# A minibinder on the N-terminal surface of ribosomal protein S18-alanine N-acetyltransferase

The binder covered a patch of short helices and loops near the N-terminus of bacterial ribosomal protein S18-alanine N-acetyltransferase. Several arginines lay there, alongside a histidine, a glutamate and a few nonpolar side chains.

Target sequence: MRRRHVAEVLPIEHASYPRPWTAGVFHSEIEMMRRGERHYLIARDGNEIVGYGGVMFVVDDAHVTNIAVAARRQRQGIATRLLAELAWDAIDHGCVALTLEVRVSNTGAQALYREFGFVPAGVRKRYYENVEDAIVMWCNDLALPEYRDRLRELCPEVDR

Starting minibinder, 84 residues: EIKAKDLTDEEILAAYKEYPKIADEIAKKYGLTLDELDDIMFESTSGEEYLEFIVKMSRLNKKGKLNVKLKKDENGKKYLEISE

A model of the two together, with the target as the first chain:
């Protein structure tokens, strides 16, 4: 993700989150990439941005900040590919764990995260819109060689 | 004079919406890809300088007064120069 992309990702952000990031927030996150504290990706189909995702690096852990796909492009494996890329980025950064939050109602995303080796580790009450709980999920296996094989099986087009 | 601390979120967003069109024209003028131009801008401007820069470009472009030149500093580092 580059500074120029911010205007193109904002419609996807607004459609995906009830409290969407502003252009200024995306700008600040991209600037943190200079220090290696963040990594943000875009997904393209031709010249069109169809999704994005990012991670924050905290010591030995990576925290997924966003994964979003344009509504018209969902269910086409874009989120799977973004998650695979972010998992590889966390591995390349030297992280041993990857974590995220997901709505308790989002059973599809939870199933995807379980396939990537995430397990439930807690609940944040009323995290979403002050009404819906979040499941905190962790993947603690990033440093294991067999986890690399898992990523290659889940998303062979992203092999590193 | 434009200072990043004085910009509203609305001004920042408007400039971010306008800049890709201006960047497309600059890239074509100098035979650059958009990614190459993005890299030049990322290396030549701090976060605050970039916001000030794209707002200035947007304002001048709306007035039909934007002139942009690709230059090198004394160390060979590329940057964009804006004038009227």
């Amino acid at each position: 993700m580059r500074r120029r992309h911010v205007a193109e990702v904002l419609p996807i952000e607004h459609a995906s989150y009830p409290r969407p990031w502003t252009a200024g927030v995306f700008h600040s996150e991209i600037e943190m990439m200079r220090r290696g504290e963040r990594h943000y990706l875009i997904a393209r189909d031709g010249n069109e941005i169809v999704g994005y995702g990012g991670v924050m690096f905290v010591v030995d852990d990576a925290h997924v900040t966003n994964i979003a796909v344009a509504a018209r492009r969902q269910r086409q494996g874009i989120a799977t590919r973004l998650l695979a890329e972010l998992a590889w980025d966390a591995i390349d950064h030297g992280c041993v764990a990857l974590t995220l939050e997901v709505r308790v109602s989002n059973t599809g995303a939870q199933a995807l995260y379980r396939e990537f080796g995430f397990v439930p580790a807690g609940v944040r009450k009323r995290y979403y819109e002050n009404v819906e709980d979040a499941i905190v999920m962790w993947c603690n296996d990033l440093a294991l060689p067999e986890y690399r094989d898992r990523l290659r099986e889940l998303c062979p087009e992203v092999d590193r | 004079e434009i200072k990043a601390k004085d910009l509203t979120d609305e001004e920042i967003l408007a400039a971010y919406k306008e800049y890709p069109k201006i960047a497309d024209e600059i890239a074509k003028k100098y035979g650059l890809t958009l990614d190459e131009l993005d890299d030049i801008m990322f290396e030549s401007t701090s976060g605050e300088e970039y916001l000030e820069f794209i707002v200035k470009m947007s304002r001048l472009n709306k007035k039909g007064k934007l002139n942009v030149k690709l230059k090198k500093d004394e160390n060979g580092k590329k940057y964009l120069e804006i004038s009227e």

Binder helix 2 ran along target R2, R3, R4 and R34, while helices 1 and 3 met at target H27. All structures and binding effects here were computed, and none was measured in a laboratory. Each candidate was compared with the baseline, the best design up to that point. Residues belong to the binder unless marked as the target's.

## Helices 1 and 2 around the target's arginines

The first candidate combined Y16E, D38Y and D39R. In helix 1, Y16 had rested against target R3, V6 and H27, hydrogen-bonding to the histidine. In helix 2, D38 and D39 had formed salt bridges with target R4 and R2, respectively. Predicted affinity fell sharply, and no reliable binding arrangement emerged. Losing an aromatic contact and both acids, while adding positive charge beside arginines, offered several possible causes.

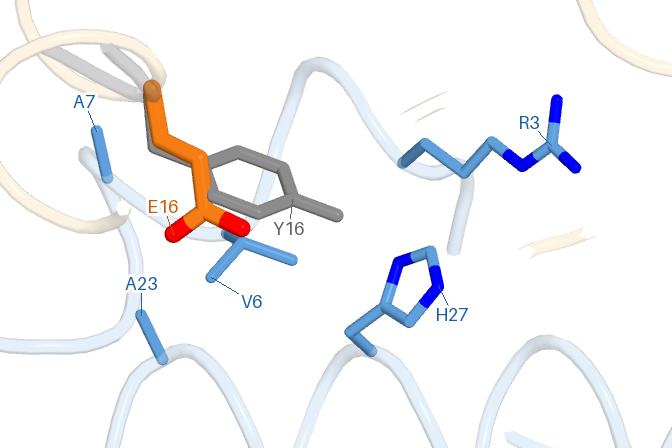
Y16E overlaid on the earlier pose near target R3, V6 and H27, with the old side chain gray, the new one orange and target residues blue. Here and below, any dashes link polar atoms that lie close in one sampled model; some don't hold up in repeat predictions, and the text doesn't count them.

L13S changed a helix 1 leucine that only grazed target L10 and A23. The mutation was expected to hurt badly, and the binder could no longer be placed with confidence. Such light contacts did not explain the loss, though leucine may have helped support the helix.

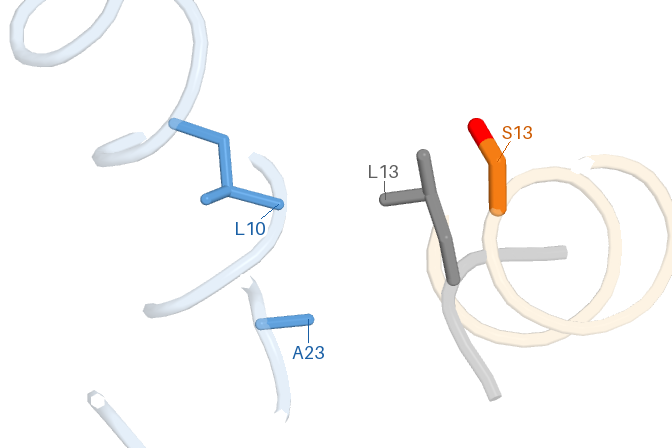
L13S beside target L10 and A23.

The same leucine changed again in L13R, together with D35P and D38V. D35 had paired with target R2 and R4, and D38 with target R4. Predicted affinity dropped steeply, leaving the binder's position uncertain. The lost salt bridges probably mattered, and proline could have distorted helix 2, but the effects could not be separated.

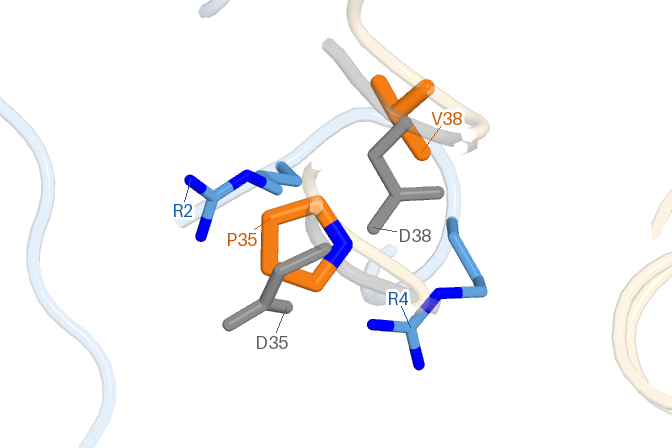
D35P and D38V overlaid on the earlier pose beside target R2 and R4.

P20N replaced a helix 1 proline lying against target R4. Predicted affinity was essentially unchanged, so proline stayed. The asparagine kept the contact and hydrogen-bonded to that arginine's backbone, while other helix 1 residues gained contacts with target A7, T22 and A23. The new bond may only have repaid the cost of displacing water.

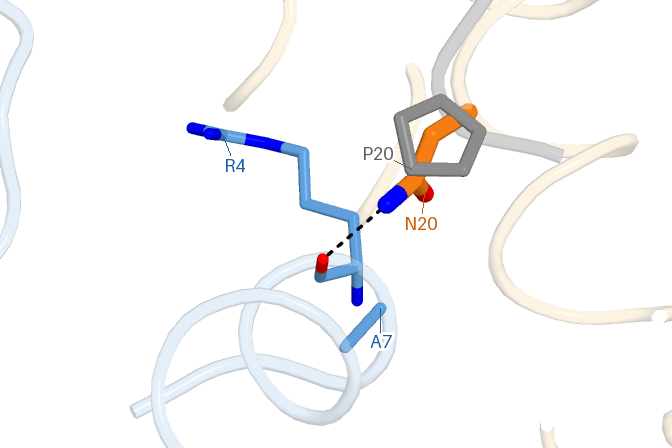
P20N near target R4 and A7.

D38Y was then tested alone, replacing the aspartate that touched target R2 and formed a salt bridge with target R4. A large decrease in predicted affinity followed, with no dependable model of the complex. This position seemed to need a compact negative group, which bulky, neutral tyrosine could not supply.

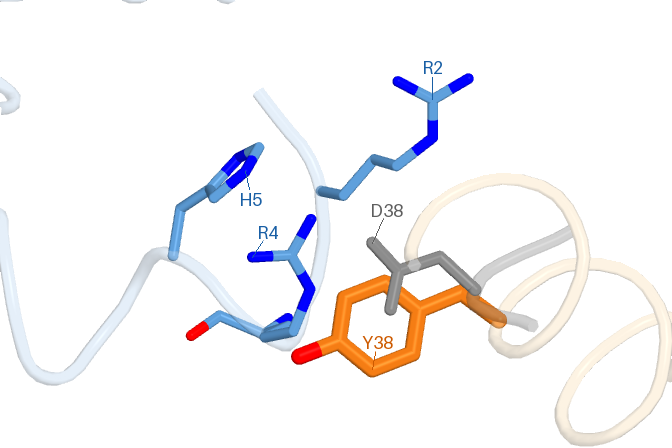
D38Y overlaid on the earlier pose near target R2, R4 and H5.

## The target's T22 to R34 stretch and its neighbors

Another candidate carried D9E, M41L and G47S. D9 in helix 1 had made no lasting target contact. M41 in helix 2 and G47 in helix 3 had used their backbones to hydrogen-bond to target R3 and H27, respectively. Predicted affinity increased, and all three mutations entered the baseline.

The longer E9 reached target T22 and A23 and bonded to the alanine's backbone. S47 formed hydrogen bonds with target E31 and the backbone of target H27, while L41 kept the existing backbone bond. Contacts also shifted around Y16, and F42 met target I30. The new polar contacts plausibly helped, although this candidate alone could not assign credit.

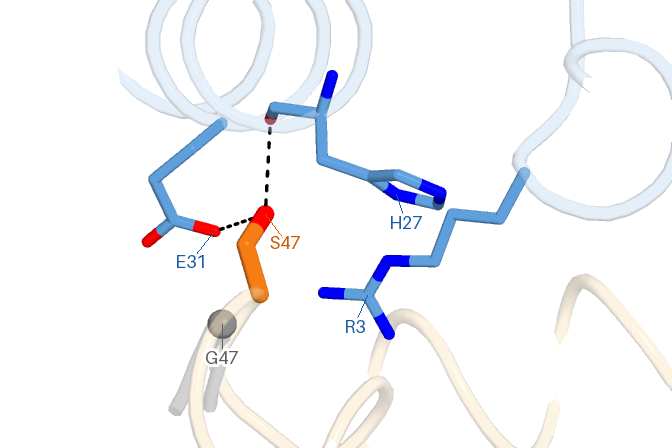
G47S among target R3, H27 and E31.

D38Y returned alongside F42M and S46M. D38 had paired with target R4, and F42 in helix 2 had lain against target R3, I30 and R34. S46, in the following loop, had only brushed the target. The combination was expected to hurt greatly, and it yielded no trustworthy placement. D38Y had been damaging by itself, so little could be inferred about either methionine.

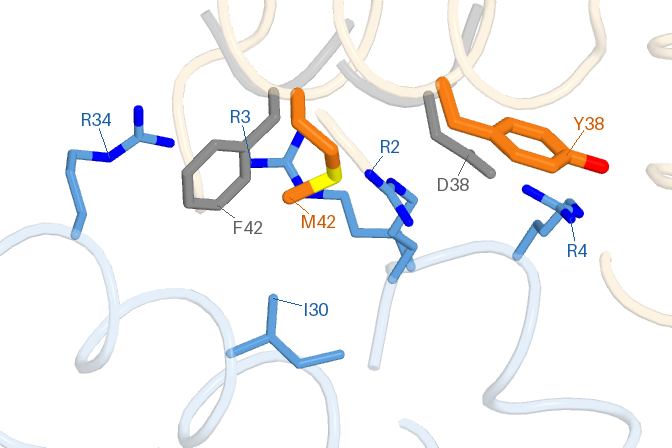
F42M and D38Y overlaid on the earlier pose near target R2, R3, R4, I30 and R34.

E9D restored the original aspartate where glutamate had contacted target T22 and A23. Predicted affinity decreased markedly. Shorter by one methylene group, D9 scarcely reached target T22 and lost the bond to the backbone of target A23. F42 also parted from target I30. Since the charge was unchanged, reach appeared to be what made E9 valuable.

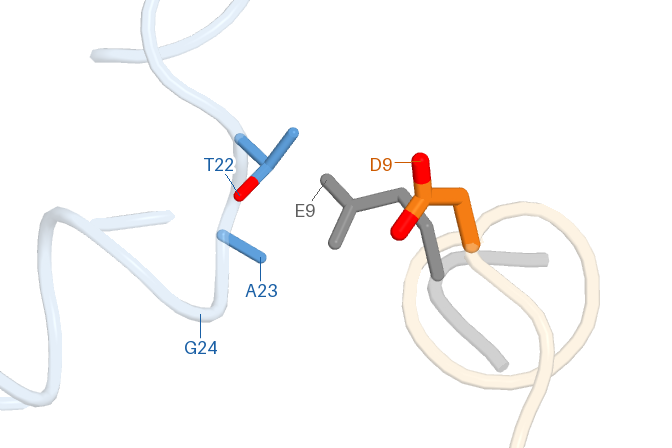
E9D beside target T22, A23 and G24.

E9S, D39Y and L51H altered one residue in each of the three contacting helices. E9 had touched target T22 and A23, D39 had paired with target R2, and L51 had leaned on target H27. The result was far lower predicted affinity, without a well-defined complex. Serine was probably too short, as aspartate had been, and the other mutations may have added to the loss.

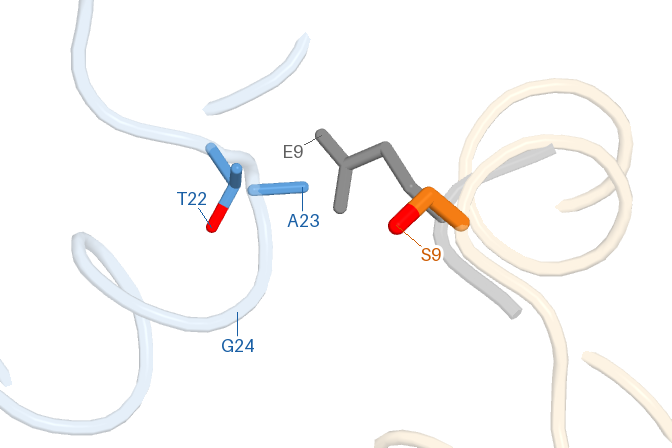
E9S overlaid on the earlier pose near target T22, A23 and G24.

## Helix 2 and the adjoining loop

L34F, D38E and F42R all fell in helix 2. L34 and D38 had engaged target R4, and F42 had covered target R3, I30 and R34. Together they were expected to hurt severely. The binder took up a different position, with F34 and E38 against target V119, and R42 touching target E115 near the like-charged target R150. R42 may have been repelled from the original arginine patch, but the move left the merits of glutamate at position 38 unclear.

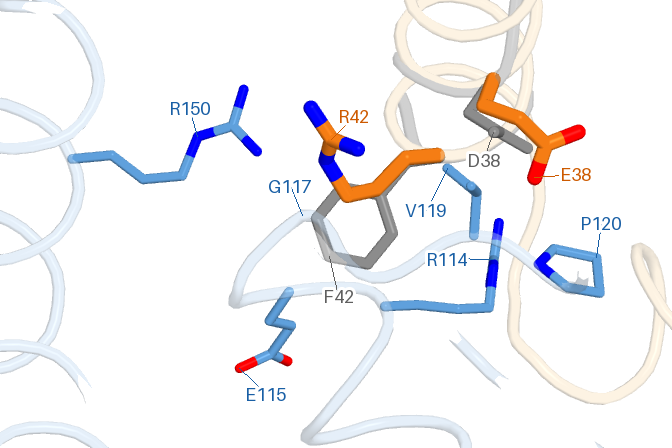
F42R and D38E, with the old binder overlaid on the new pose, near target E115, V119 and R150.

F42W, T45Y and S47Q enlarged three side chains. F42 and the loop residue T45 had both contacted target R3 and R34, while S47 had bonded to target H27 and E31. Predicted affinity fell a long way, and no convincing arrangement was found. Crowding was a plausible cause, because the binder's backbone approached the target closely here.

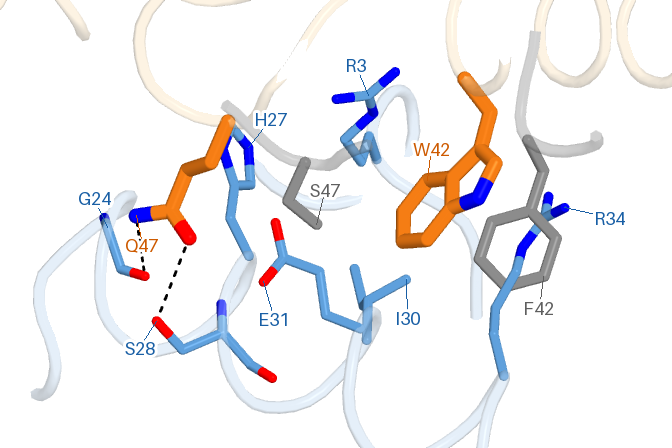
S47Q and F42W near target R3, H27, I30, E31 and R34.

Next came E18S, T45M and S47L. E18 in helix 1 had no persistent target partner, whereas the hydroxyls of T45 and S47 had bonded to target R3 and E31, respectively. These mutations brought a large drop in predicted affinity. M45 retained only a backbone bond to target R3, and L47 touched target H27 without hydrogen bonds. S18 made no lasting contact, and E9 lost its hold, although Y19 gained contact with target R4. The missing polar bonds likely contributed.

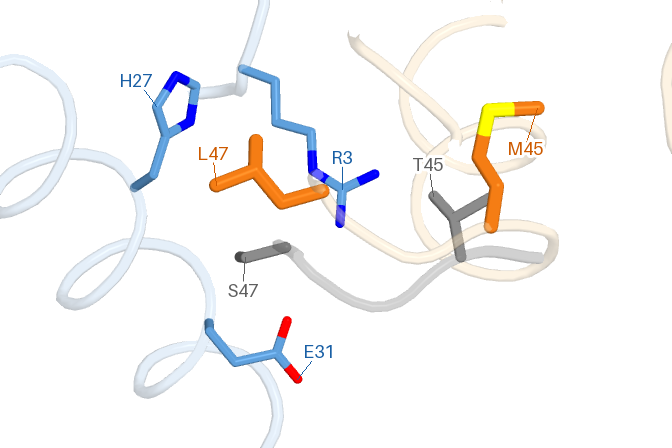
S47L and T45M beside target R3, H27 and E31.

## Side chains near target A23 and R3

L13I exchanged leucine, which in this baseline just skimmed target L10, for its isomer. It was expected to hurt substantially. I13 made no sustained target contact, a difference too small to explain the result. As with serine, poorer helix stability or internal packing was possible.

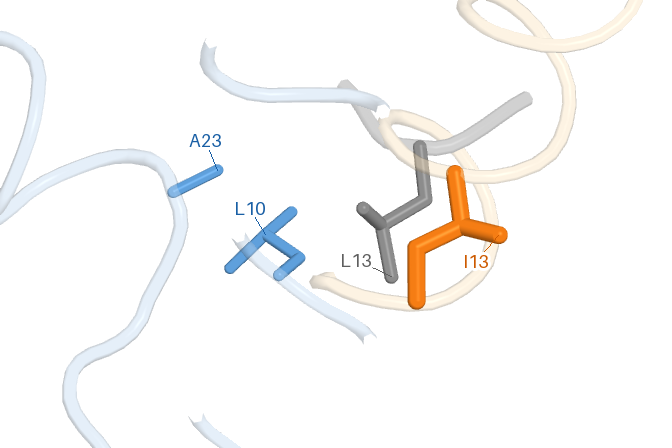
L13I near target L10 and A23.

T45F replaced the loop threonine, which had bonded to target R3 and R34 through its backbone and to target R3 through its hydroxyl. Predicted affinity decreased strongly. Phenylalanine preserved the backbone bonds but lacked the hydroxyl. Elsewhere, F42 left target I30 and Y16 gained contact with target H27. The loop appeared to prefer a small polar side chain.

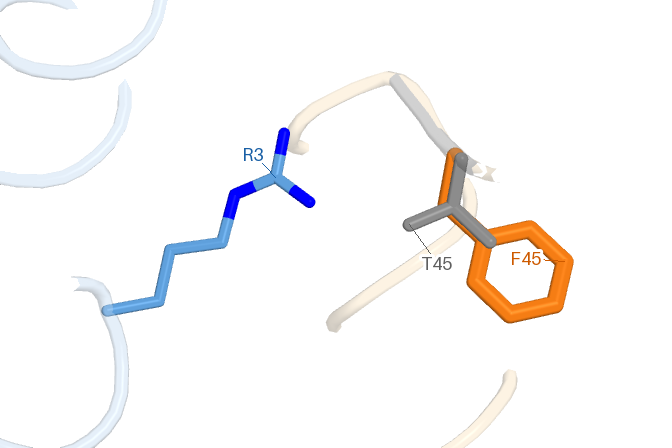
T45F beside target R3.

Y50D put an acid in helix 3, where tyrosine had rested on target R3 and H27. The mutation was expected to help, and it joined the baseline. D50 still touched target R3 and formed salt bridges with both it and target R34, apparently outweighing repulsion from nearby target E31. Helix 1 also adjusted: E9 gained hydrogen bonds to target T22 and the backbone of target G24, while Y16 gave up some contacts.

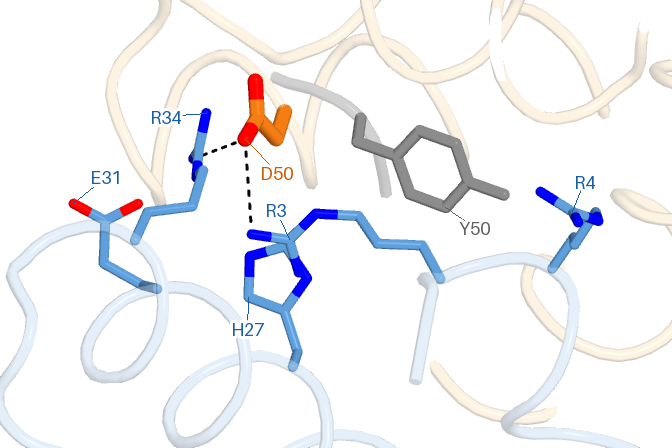
Y50D among target R3, H27, E31 and R34.

## The interface as a whole

The best design carried D9E, M41L, G47S and Y50D. Its predicted affinity was far above that of the starting binder, and its interface was modelled with confidence.

Final sequence: EIKAKDLTEEEILAAYKEYPKIADEIAKKYGLTLDELDDILFESTSSEEDLEFIVKMSRLNKKGKLNVKLKKDENGKKYLEISE

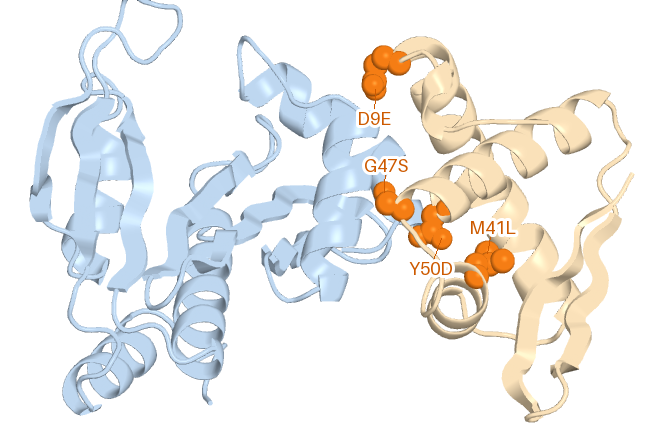
The final complex, with the target pale blue, the binder pale orange and side chains that differ from the start as orange spheres.

The predictions favored acids facing the target's arginines: D35, D38 and D39 toward target R2 and R4, and D50 toward target R3 and R34. Single mutations supported this most directly at positions 38 and 50. At position 9, they favored glutamate's reach to the backbone of target A23 and G24.

Y16, F42 and L51 supplied packing around target R3 and H27, although none was tested alone. The preferred designs also kept leucine at position 13 and small hydroxyl-bearing residues at 45 and 47, though T45 bonded only through its backbone in the final model. The predictions argued against removing the helix 2 acids, shortening E9 or replacing L13 despite its modest contacts. They also disfavored bulk at position 45 and, on evidence from combined mutations only, bulk at 47 and proline or added positive charge in helix 2.